# Antibody mutations at the surface of a bacterial haloacid dehalogenase-like hydrolase

The antibody Fv covered a patch of helices and loops on its target, a bacterial haloacid dehalogenase-like hydrolase. Aromatic and aliphatic side chains lay there among acidic and basic ones. All structures were models, and every effect on binding was computed rather than measured.

Target sequence: MRIGIDFDNTIVCYDEVFCDVAKRWKLVDQNYQGNKHQLRDAIWASSEGDLAWQRLQGKVYGEFMPNAKLFTGCKDFLIFCHAHPEIQVYIVSHKSEYGHYDEKRINLRDAARQWLSDNGLLKLIPAENIFFETTREEKIARIHALHCTHFIDDLIEVLGSPLFPPTVQRFLFQPQVSNERYDGIKQYSNWIEIKNEFFPHHTT

Starting design: VH: EVQLVESGGGLVQPGGSLRLSCAASGFTFSDALISWVRQAPGKGLEWVASIDIGDDYTDYADSVKGRFTISADTSKNTAYLQMNSLRAEDTAVYYCARENLATALMSLWGQGTLVTVSS VL: DIQMTQSPSSLSASVGDRVTITCRASQDIDKFLAWYQQKPGKAPKLLIYSAKKLQSGVPSRFSGSGSGTDFTLTISSLQPEDFATYYCQQLQMAPTTFGQGTKVEIK

Co-folded model of the target and the binder:
């Protein structure tokens, strides 16, 4: 079993850090209570909003990466995989090296690797199994080259791509539950459901 | 009103020093992003230095690194550019500009101050 | 650093002409390009940001287009107050860099 996993918004939850930086930059008021999706829409509504959003992403994925959190249940899933030598886990992510206009020039891939280390995940996933690709096409090519049997991602644009390997089982991670269904793609809102799907209880 | 006013330009000999000031009014200075941009006579715009006053982070163009120092005094609402070891190629009009916190756009500029480096 | 190259370096035009100025980036800057107007003895003035969005107070005869590496500023009907030098600026990666400028002169 060779499981590929996306990084951003699949392993890492950015909701709190986006809100915190947006408040600091006065893009929203100090009492703002929205999630990341609502925050993006609020910022995009302003005249300079899509530039502000791109720079905010660069800061969140770089300078403020240490403040990002694991999705609940994700580490337990990875611990389970690590305990079973027949299971190989890979991180395959579309991630630029530098954020939009970061004057500190924090390397986003280095920030991601440091975050994985700080959260104890490099003990569960070897560094040689972690791939950051420049384009979506290169990410999909990597999934194929690794012979992944399963791939988990938050983006239908990746899983639904015509280039996606037909031999790979596709899993859409959506913490915000949706009625929309996609042919051949299983959908889950949390890592507990994913663990139960991949490793069902064997009460025999 | 929201404005930036540069001062301290003048004539200086090569190897000399000069200190430029950028006085700010009408906005919160203590967390502002201030940049210096210069323009040699008949030439284009060149970014020189920036300061994020809120966290005291500074950055410099390679052409001035080691010779120029950007700083700010929040009690005076003023940013400074200390220019040392001046060269003829440093001759320019020096503008200060405020960058938007979120977008980095330079929508607020001063009127500039002329620095002439000549023997 | 990202180099910005403007074309042409200068042009002559008459009032009422359609004027087109191009800017090329040495690498992909997505849509993170600004255009400035500078008149003699004055500070630069922001015209356009995010490649195509007009700054408040900028006349609608100014427009911008492009993405990636190739960008265009267009003045649909040149007015007497538009004779100036125009600069592009990339905001994709620090340090910010400017094009060398395009001078628009009266014919």
């Amino acid at each position: 079993m060779r499981i590929g996993i996306d990084f951003d918004n699949t392993i890492v939850c950015y909701d709190e850090v986006f809100c915190d930086v947006a408040k600091r930059w006065k893009l929203v008021d100090q009492n703002y209570q929205g999630n990341k999706h609502q925050l993006r829409d609020a910022i995009w509504a302003s005249s300079e909003g899509d530039l502000a959003w791109q720079r905010l992403q660069g800061k969140v994925y770089g300078e403020f990466m240490p403040n990002a959190k694991l999705f609940t249940g994700c580490k337990d899933f990875l611990i389970f995989c690590h305990a079973h030598p027949e299971i190989q886990v890979y991180i395959v992510s579309h991630k630029s090296e530098y954020g939009h206009y970061d004057e500190k020039r924090i390397n986003l891939r280095d920030a991601a690797r440091q975050w994985l280390s700080d959260n104890g995940l490099l003990k569960l996933i070897p560094a040689e199994n972690i791939f950051f690709e420049t384009t979506r096409e290169e990410k999909i090519a990597r999934i194929h080259a690794l012979h992944c049997t399963h791939f988990i991602d938050d983006l239908i644009e990746v899983l639904g791509s015509p280039l996606f390997p037909p031999t790979v089982q596709r899993f859409l991670f959506q913490p915000q539950v949706s009625n929309e269904r996609y042919d051949g793609i299983k959908q889950y809102s949390n890592w507990i459901e994913i663990k139960n799907e991949f490793f069902p209880h064997h009460t025999t | 009103e929201v404005q930036l006013v540069e001062s301290g330009g003048g004539l200086v000999q090569p190897g000399g020093s000069l200190r430029l000031s950028c006085a700010a009014s009408g906005f919160t200075f203590s967390d502002a992003l201030i940049s210096w941009v210069r323009q040699a006579p008949g030439k284009g715009l060149e970014w020189v230095a920036s300061i994020d006053i809120g966290d005291d982070y500074t950055d410099y163009a390679d052409s001035v690194k080691g010779r120029f120092t950007i700083s700010a005094d929040t009690s005076k609402n003023t940013a400074y550019l200390q220019m040392n070891s001046l060269r003829a190629e440093d001759t320019a009009v020096y503008y200060c500009a405020r960058e938007n916190l979120a977008t980095a756009l330079m929508s607020l500029w001063g009127q500039g101050t002329l620095v002439t480096v000549s023997s | 650093d990202i180099q910005m190259t403007q074309s042409p370096s200068s042009l002559s035009a008459s009032v009422g002409d359609r004027v087109t100025i191009t800017c090329r980036a040495s690498q992909d800057i997505d849509k993170f390009l600004a255009w400035y107007q500078q008149k003699p003895g004055k500070a630069p003035k922001l015209l356009i940001y995010s490649a195509k969005k007009l700054q408040s107070g900028v006349p609608s005869r100014f427009s911008g287009s492009g993405s990636g590496t190739d960008f265009t500023l267009t003045i649909s009907s040149l007015q007497p107050e538009d004779f100036a030098t125009y600069y592009c600026q990339q905001l994709q990666m620090a340090p910010t860099t400017f094009g060398q400028g395009t001078k628009v002169e009266i014919k």

Numbering is sequential along each chain. The prefixes H: and L: mark the antibody's heavy and light chains, and residues without a prefix belong to the target.

At the start, CDR-H3 lay against Trp25, Leu27, Leu51, Ala52, Arg55 and Tyr101. CDR-H2 faced Glu63 and the loop from Glu103 to Arg105, while the light chain covered parts of the stretch from Ser47 to Gln54, along with His100 and Tyr101. Each trial was made on, and compared with, the best design so far, called the working design.

## H:Y57R

H:Tyr57, in CDR-H2, packed against Glu103 and Lys104 and hydrogen-bonded to the Glu103 backbone. In predicted binding, the H:Y57R variant underperformed the working design. It could not be placed reliably on the target. Arginine might pair with a glutamate, but it probably made a poor substitute for a ring beside the positive Lys104.

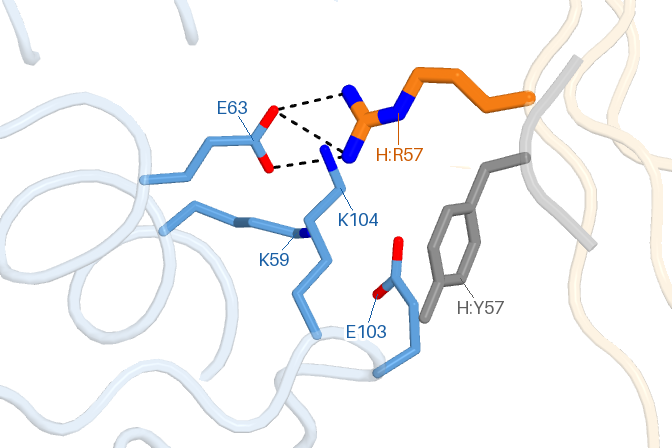
H:Y57R near Lys59, Glu63, Glu103 and Lys104, with the old side chain gray, the new one orange and target residues blue. These views use one predicted model apiece and draw its polar contacts as dashes; some don't hold up in repeat predictions, and the text doesn't count them.

## H:E99D/H:A102G

In CDR-H3, H:Glu99 grazed Tyr101, while H:Ala102 packed against Trp25, Leu27 and Ala52 and hydrogen-bonded to Arg55 through its backbone. Predicted affinity after H:E99D/H:A102G stood far below that of the working design. No dependable binding geometry emerged. Glycine may have cost both packing and loop rigidity, although neither mutation was tested alone.

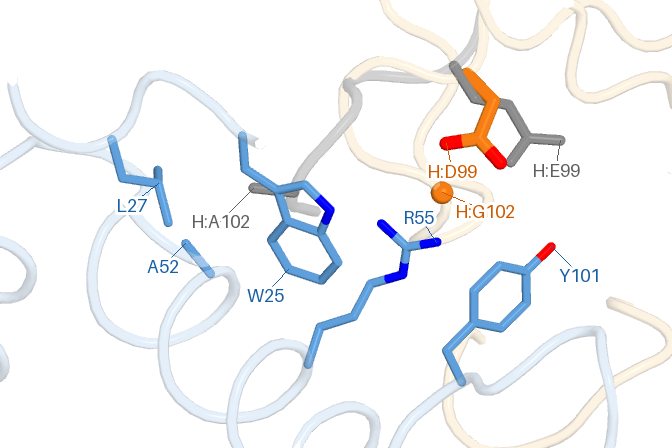
H:E99D/H:A102G laid onto the earlier design's pose, with Trp25, Leu27, Ala52, Arg55 and Tyr101.

## H:L101I

H:Leu101, in CDR-H3, made a backbone hydrogen bond to Arg55. The computed verdict on H:L101I was improved binding, and the variant became the working design. Isoleucine kept that bond and added packing against Trp25, while the H:Asn100 backbone also bonded to Arg55. Branching close to the backbone may have steadied the loop and presented a nonpolar surface to the indole ring.

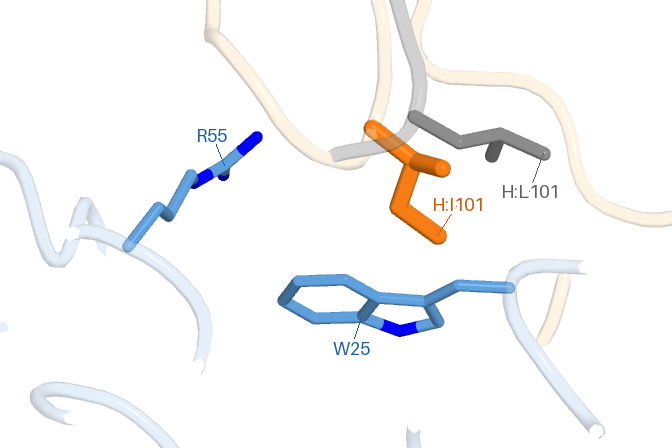
H:L101I with Trp25 and Arg55.

## H:D55E/L:Y49W

H:Asp55, in CDR-H2, formed a salt bridge with Lys104 near the like-charged Glu63, and the framework residue L:Tyr49 packed against Glu48 and Leu51. Under H:D55E/L:Y49W, predicted binding was worse. The variant's placement was uncertain. Both side chains had grown and may have fitted less well, but this trial could not separate their effects.

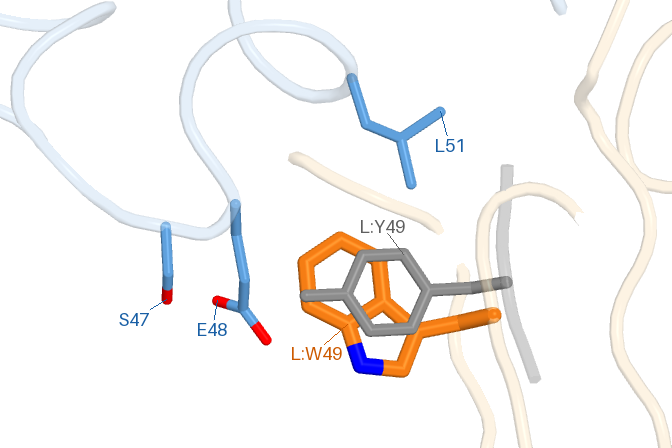
L:Y49W with Ser47, Glu48 and Leu51.

## L:S50R

L:Ser50, in CDR-L2, made only glancing contact with Leu51. The L:S50R variant was predicted to underperform the working design by a wide margin. Modelling gave no trustworthy complex. Although Asp50 offered an opposite charge nearby, the long arginine may have lacked room beside Leu51.

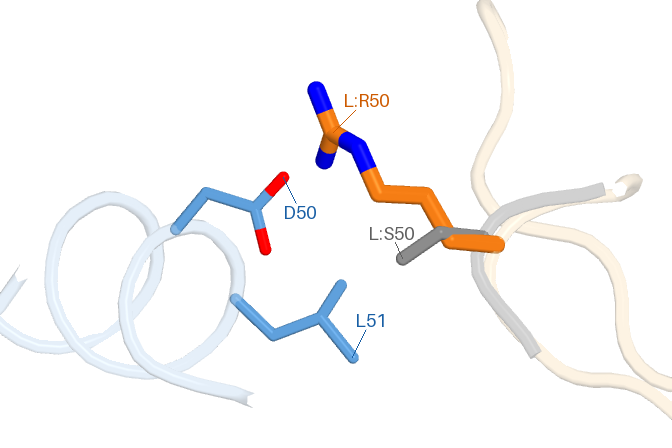
L:S50R with Asp50 and Leu51.

## H:A102H

H:Ala102 rested against Trp25, Leu27 and Ala52. Modelled affinity after H:A102H stood below that of the working design. Histidine kept this packing and hydrogen-bonded to the Trp25 backbone, and H:Thr103 gained contact with Glu48. These gains did not explain the decline, though fitting a polar ring into a nonpolar site may have carried a cost.

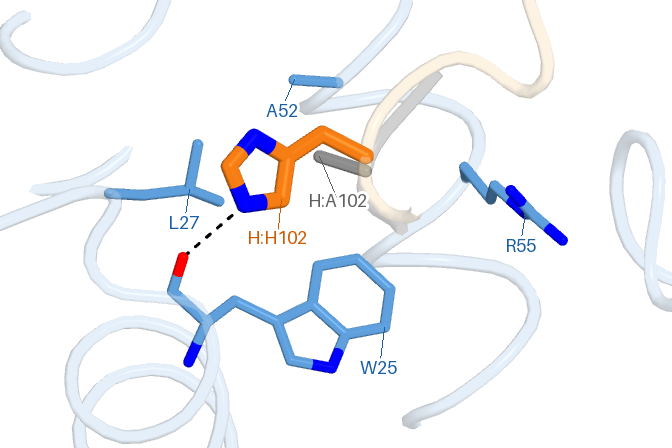
H:A102H with Trp25, Leu27, Ala52 and Arg55.

## H:Y57D

The H:Tyr57 ring lay on Glu103 and Lys104. For H:Y57D, the predicted verdict was reduced binding. Aspartate took over the Lys104 salt bridge from H:Asp55, along with its proximity to Glu63. H:Asp59 replaced H:Asp52 beside Glu103, and H:Asp31 gained a salt bridge with Lys26. The rearranged charges apparently did not repay the lost aromatic packing.

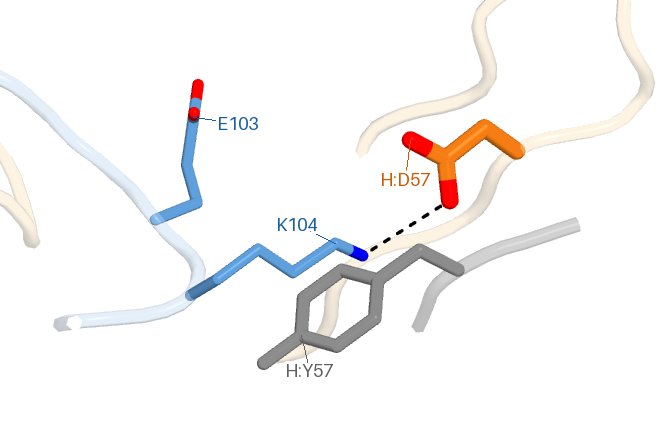
H:Y57D with Glu103 and Lys104.

## H:Y57R

Arginine was tried again in place of H:Tyr57, which packed on Glu103 and Lys104, now with H:Ile101 present. Under H:Y57R, computed binding was worse. The complex again could not be modelled with confidence, and the result suggested that neither charge could replace the ring.

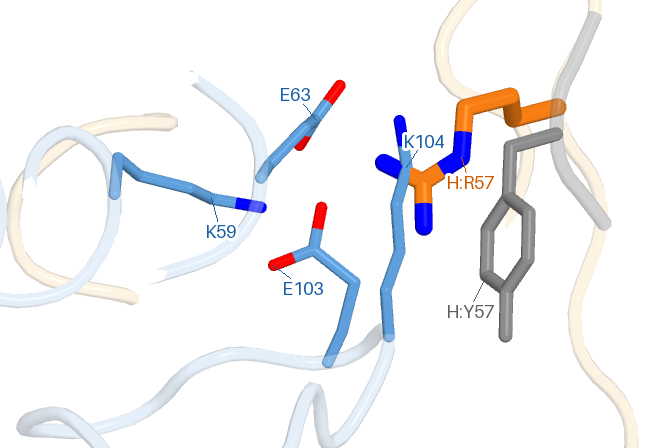
H:Y57R laid onto the earlier design's pose, with Lys59, Glu63, Glu103 and Lys104.

## H:Y57W

H:Tyr57 still covered Glu103 and Lys104. The H:Y57W variant outperformed the working design in predicted binding and replaced it. Tryptophan packed on the same residues, H:Leu33 reached Glu103, and H:Asp52 packed on Lys104, trading proximity to Glu103 for proximity to Glu63. The bond from H:Asn100 to Arg55 and the contact of H:Ala102 with Ala52 were lost. The broader ring probably covered the aliphatic stems of Glu103 and Lys104 more fully.

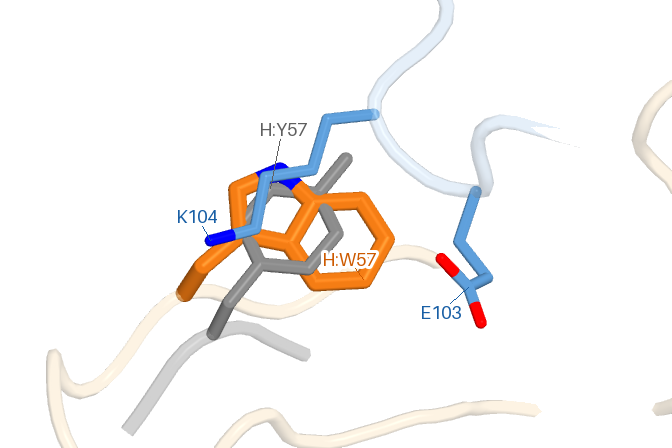
H:Y57W with Glu103 and Lys104.

## L:M93Y

L:Met93, in CDR-L3, only brushed Tyr101. Predicted affinity after L:M93Y stood about level with that of the working design, which was retained. The new tyrosine was equally peripheral. L:Gln92 gained a hydrogen bond to His100 and H:Leu33 lost its packing on Glu103, changes that may have offset each other.

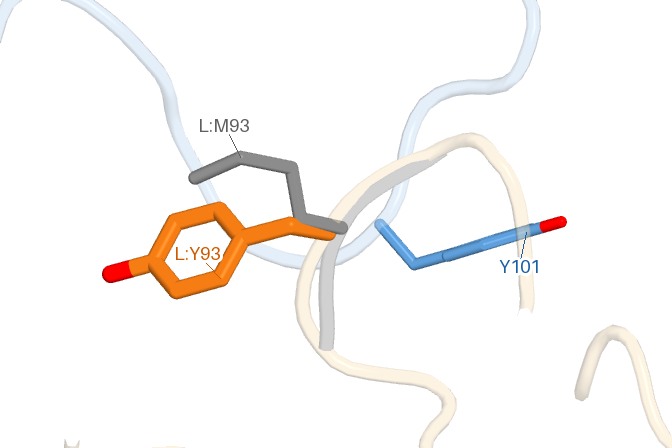
L:M93Y with Tyr101.

## H:A104Q/L:Y49S

H:Ala104, in CDR-H3, packed against Arg55 and Tyr101, and L:Tyr49 against Glu48. The modelled verdict on H:A104Q/L:Y49S was reduced binding. Glutamine hydrogen-bonded to Arg55 but left Tyr101, and serine made no lasting contact. L:Thr96 also lost Tyr101, although L:Phe32 gained it and L:Lys53 reached Ser47. Lost packing at either mutated site could have been responsible.

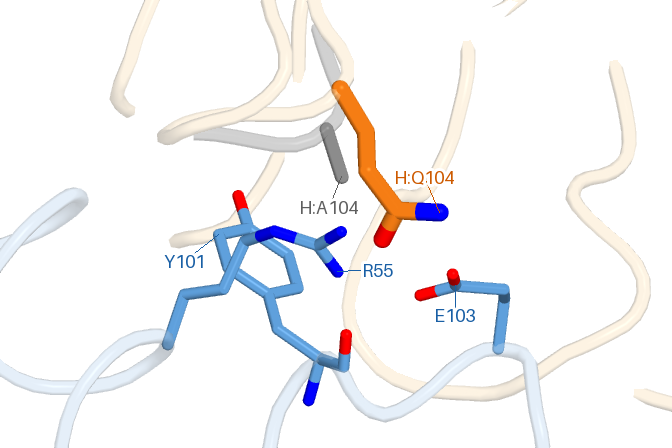
H:A104Q with Arg55, Tyr101 and Glu103.

## H:I101F

H:Ile101 packed on Trp25 and bonded to Arg55 through its backbone. Under H:I101F, binding was predicted to be worse. Phenylalanine kept both interactions, so the contacts left the result unexplained. Like the original leucine, it lacked the β-branching that may have made isoleucine suit this loop.

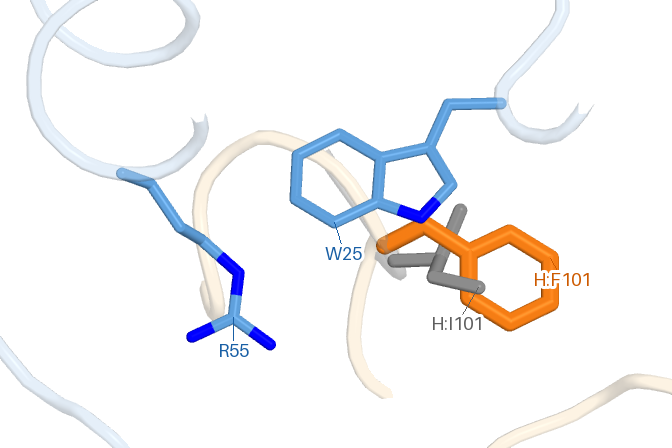
H:I101F with Trp25 and Arg55.

## L:T96I

L:Thr96, in CDR-L3, lay against Tyr101. The L:T96I variant's computed binding paralleled that of the working design, and threonine was kept. Isoleucine made the same contact, suggesting that either β-branched side chain served and that the hydroxyl mattered little.

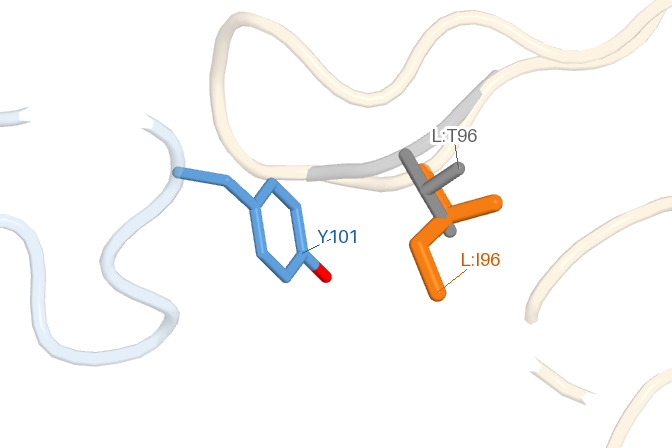
L:T96I with Tyr101.

## L:F32P

L:Phe32, in CDR-L1, spanned Leu51, Gln54 and His100. Expected affinity after L:F32P stood below that of the working design. Proline touched only Tyr101, from which H:Ala104 and L:Thr96 withdrew. A new salt bridge between L:Lys53 and Asp50 apparently could not make up for the missing aromatic surface, and proline may also have distorted the loop.

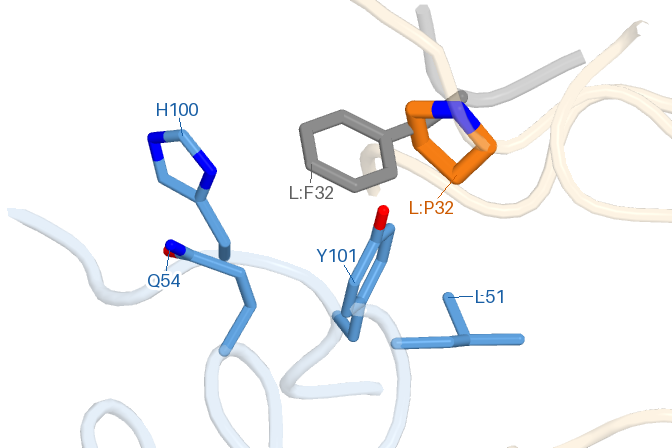
L:F32P with Leu51, Gln54, His100 and Tyr101.

## H:D55E

H:Asp55, paired with Lys104 and close to Glu63, was now mutated alone. The computed verdict on H:D55E was greatly reduced binding. Glutamate lost the salt bridge yet stayed near Glu63, and H:Asp52 no longer packed on Lys104. The extra methylene probably moved the carboxylate out of register, keeping the repulsion without the attraction.

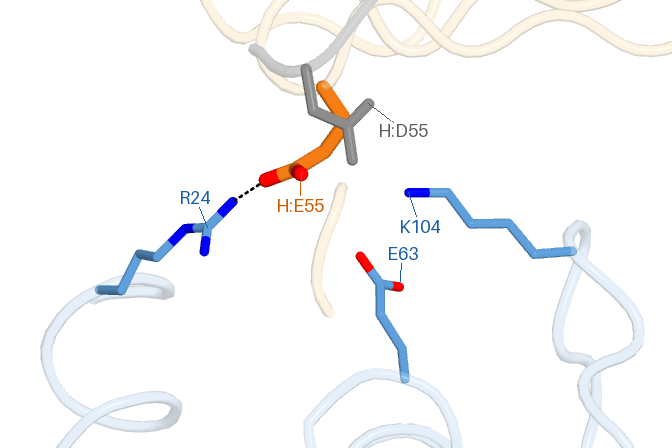
H:D55E with Arg24, Glu63 and Lys104.

## H:E99I/H:S107A

In CDR-H3, H:Glu99 sat near the like-charged Glu103, while H:Ser107 had no stable contact with the target. Under H:E99I/H:S107A, predicted binding was better, and the variant became the working design. Neither new side chain touched the target consistently, and H:Leu33 lost its packing on Glu103. Relief of charge repulsion was a plausible cause, but an effect of H:Ala107 on the loop could not be excluded.

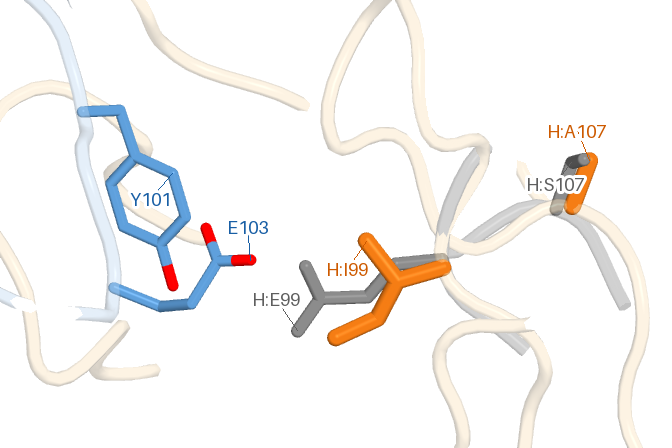
H:E99I/H:S107A with Tyr101 and Glu103.

## H:L33E

H:Leu33, in CDR-H1, lightly touched Arg55 and Glu103. In modelled binding, the H:L33E variant underperformed the working design. Glutamate formed a salt bridge with Arg55 but also approached Glu103. H:Thr103 gained packing on Ala52, whereas H:Asp52 lost it on Lys104 and L:Ala94 on Arg105. Repulsion and lost packing probably outweighed the new ion pair.

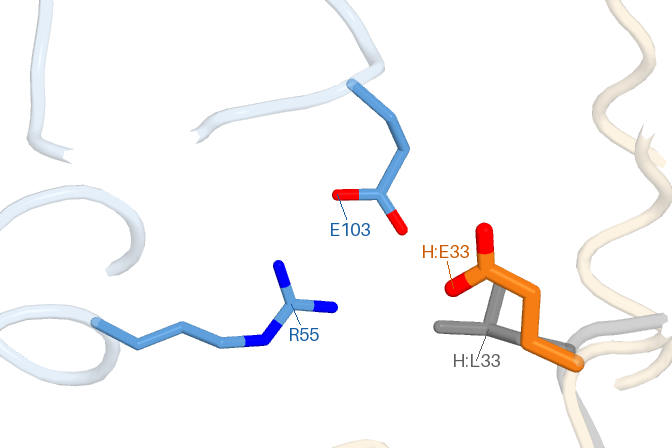
H:L33E with Arg55 and Glu103.

## The resulting design

The best design overall carried H:Y57W/H:E99I/H:L101I/H:S107A with an unchanged light chain. It was predicted to bind far better than the starting design, and its interface was modelled with confidence.

Final design: VH: EVQLVESGGGLVQPGGSLRLSCAASGFTFSDALISWVRQAPGKGLEWVASIDIGDDWTDYADSVKGRFTISADTSKNTAYLQMNSLRAEDTAVYYCARINIATALMALWGQGTLVTVSS VL: DIQMTQSPSSLSASVGDRVTITCRASQDIDKFLAWYQQKPGKAPKLLIYSAKKLQSGVPSRFSGSGSGTDFTLTISSLQPEDFATYYCQQLQMAPTTFGQGTKVEIK

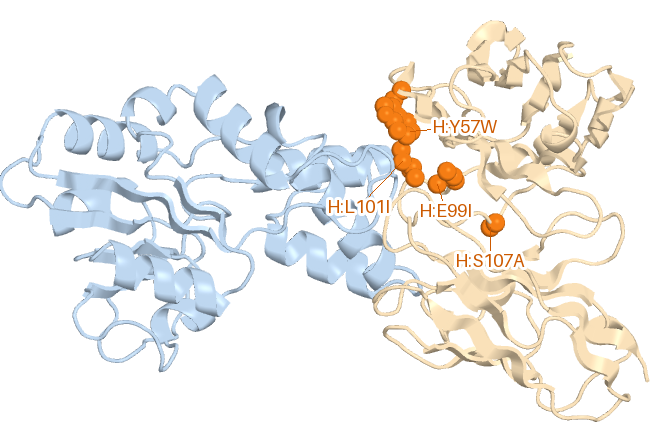
The final complex, with the target pale blue, the antibody pale orange and side chains that differ from the start as orange spheres.

## What the predictions favored on this target

The predictions favored close packing by uncharged side chains. Tryptophan was preferred at H:57, over Glu103 and Lys104, and isoleucine at H:101, where it met Trp25 and kept a backbone bond to Arg55. Alanine suited H:102, beside Trp25 and Leu27. Leu51 was covered by H:Thr103, H:Leu105 and L:Phe32, whose ring also reached Gln54 and His100.

Tyr101 was enclosed by H:Ala104, L:Leu91, L:Ala94 and L:Thr96, with a backbone hydrogen bond from L:Gln92. Isoleucine was tolerated at L:96 and tyrosine at L:93. H:Ala104 and L:Tyr49 appeared worth keeping, although each was changed only alongside another mutation.

Charge appeared useful only when precisely placed. H:Asp52 and H:Asp55 paired with Lys104, and L:Lys31 with Asp50, and the short aspartate was strongly favored over glutamate at H:55. The predictions argued against acids near Glu103, at H:33 and probably H:99, and against either charge at H:57. They also disfavored arginine at L:50, proline at L:32, and rings at H:101 or H:102. An added hydrogen bond or salt bridge was not in itself a sign of better predicted binding.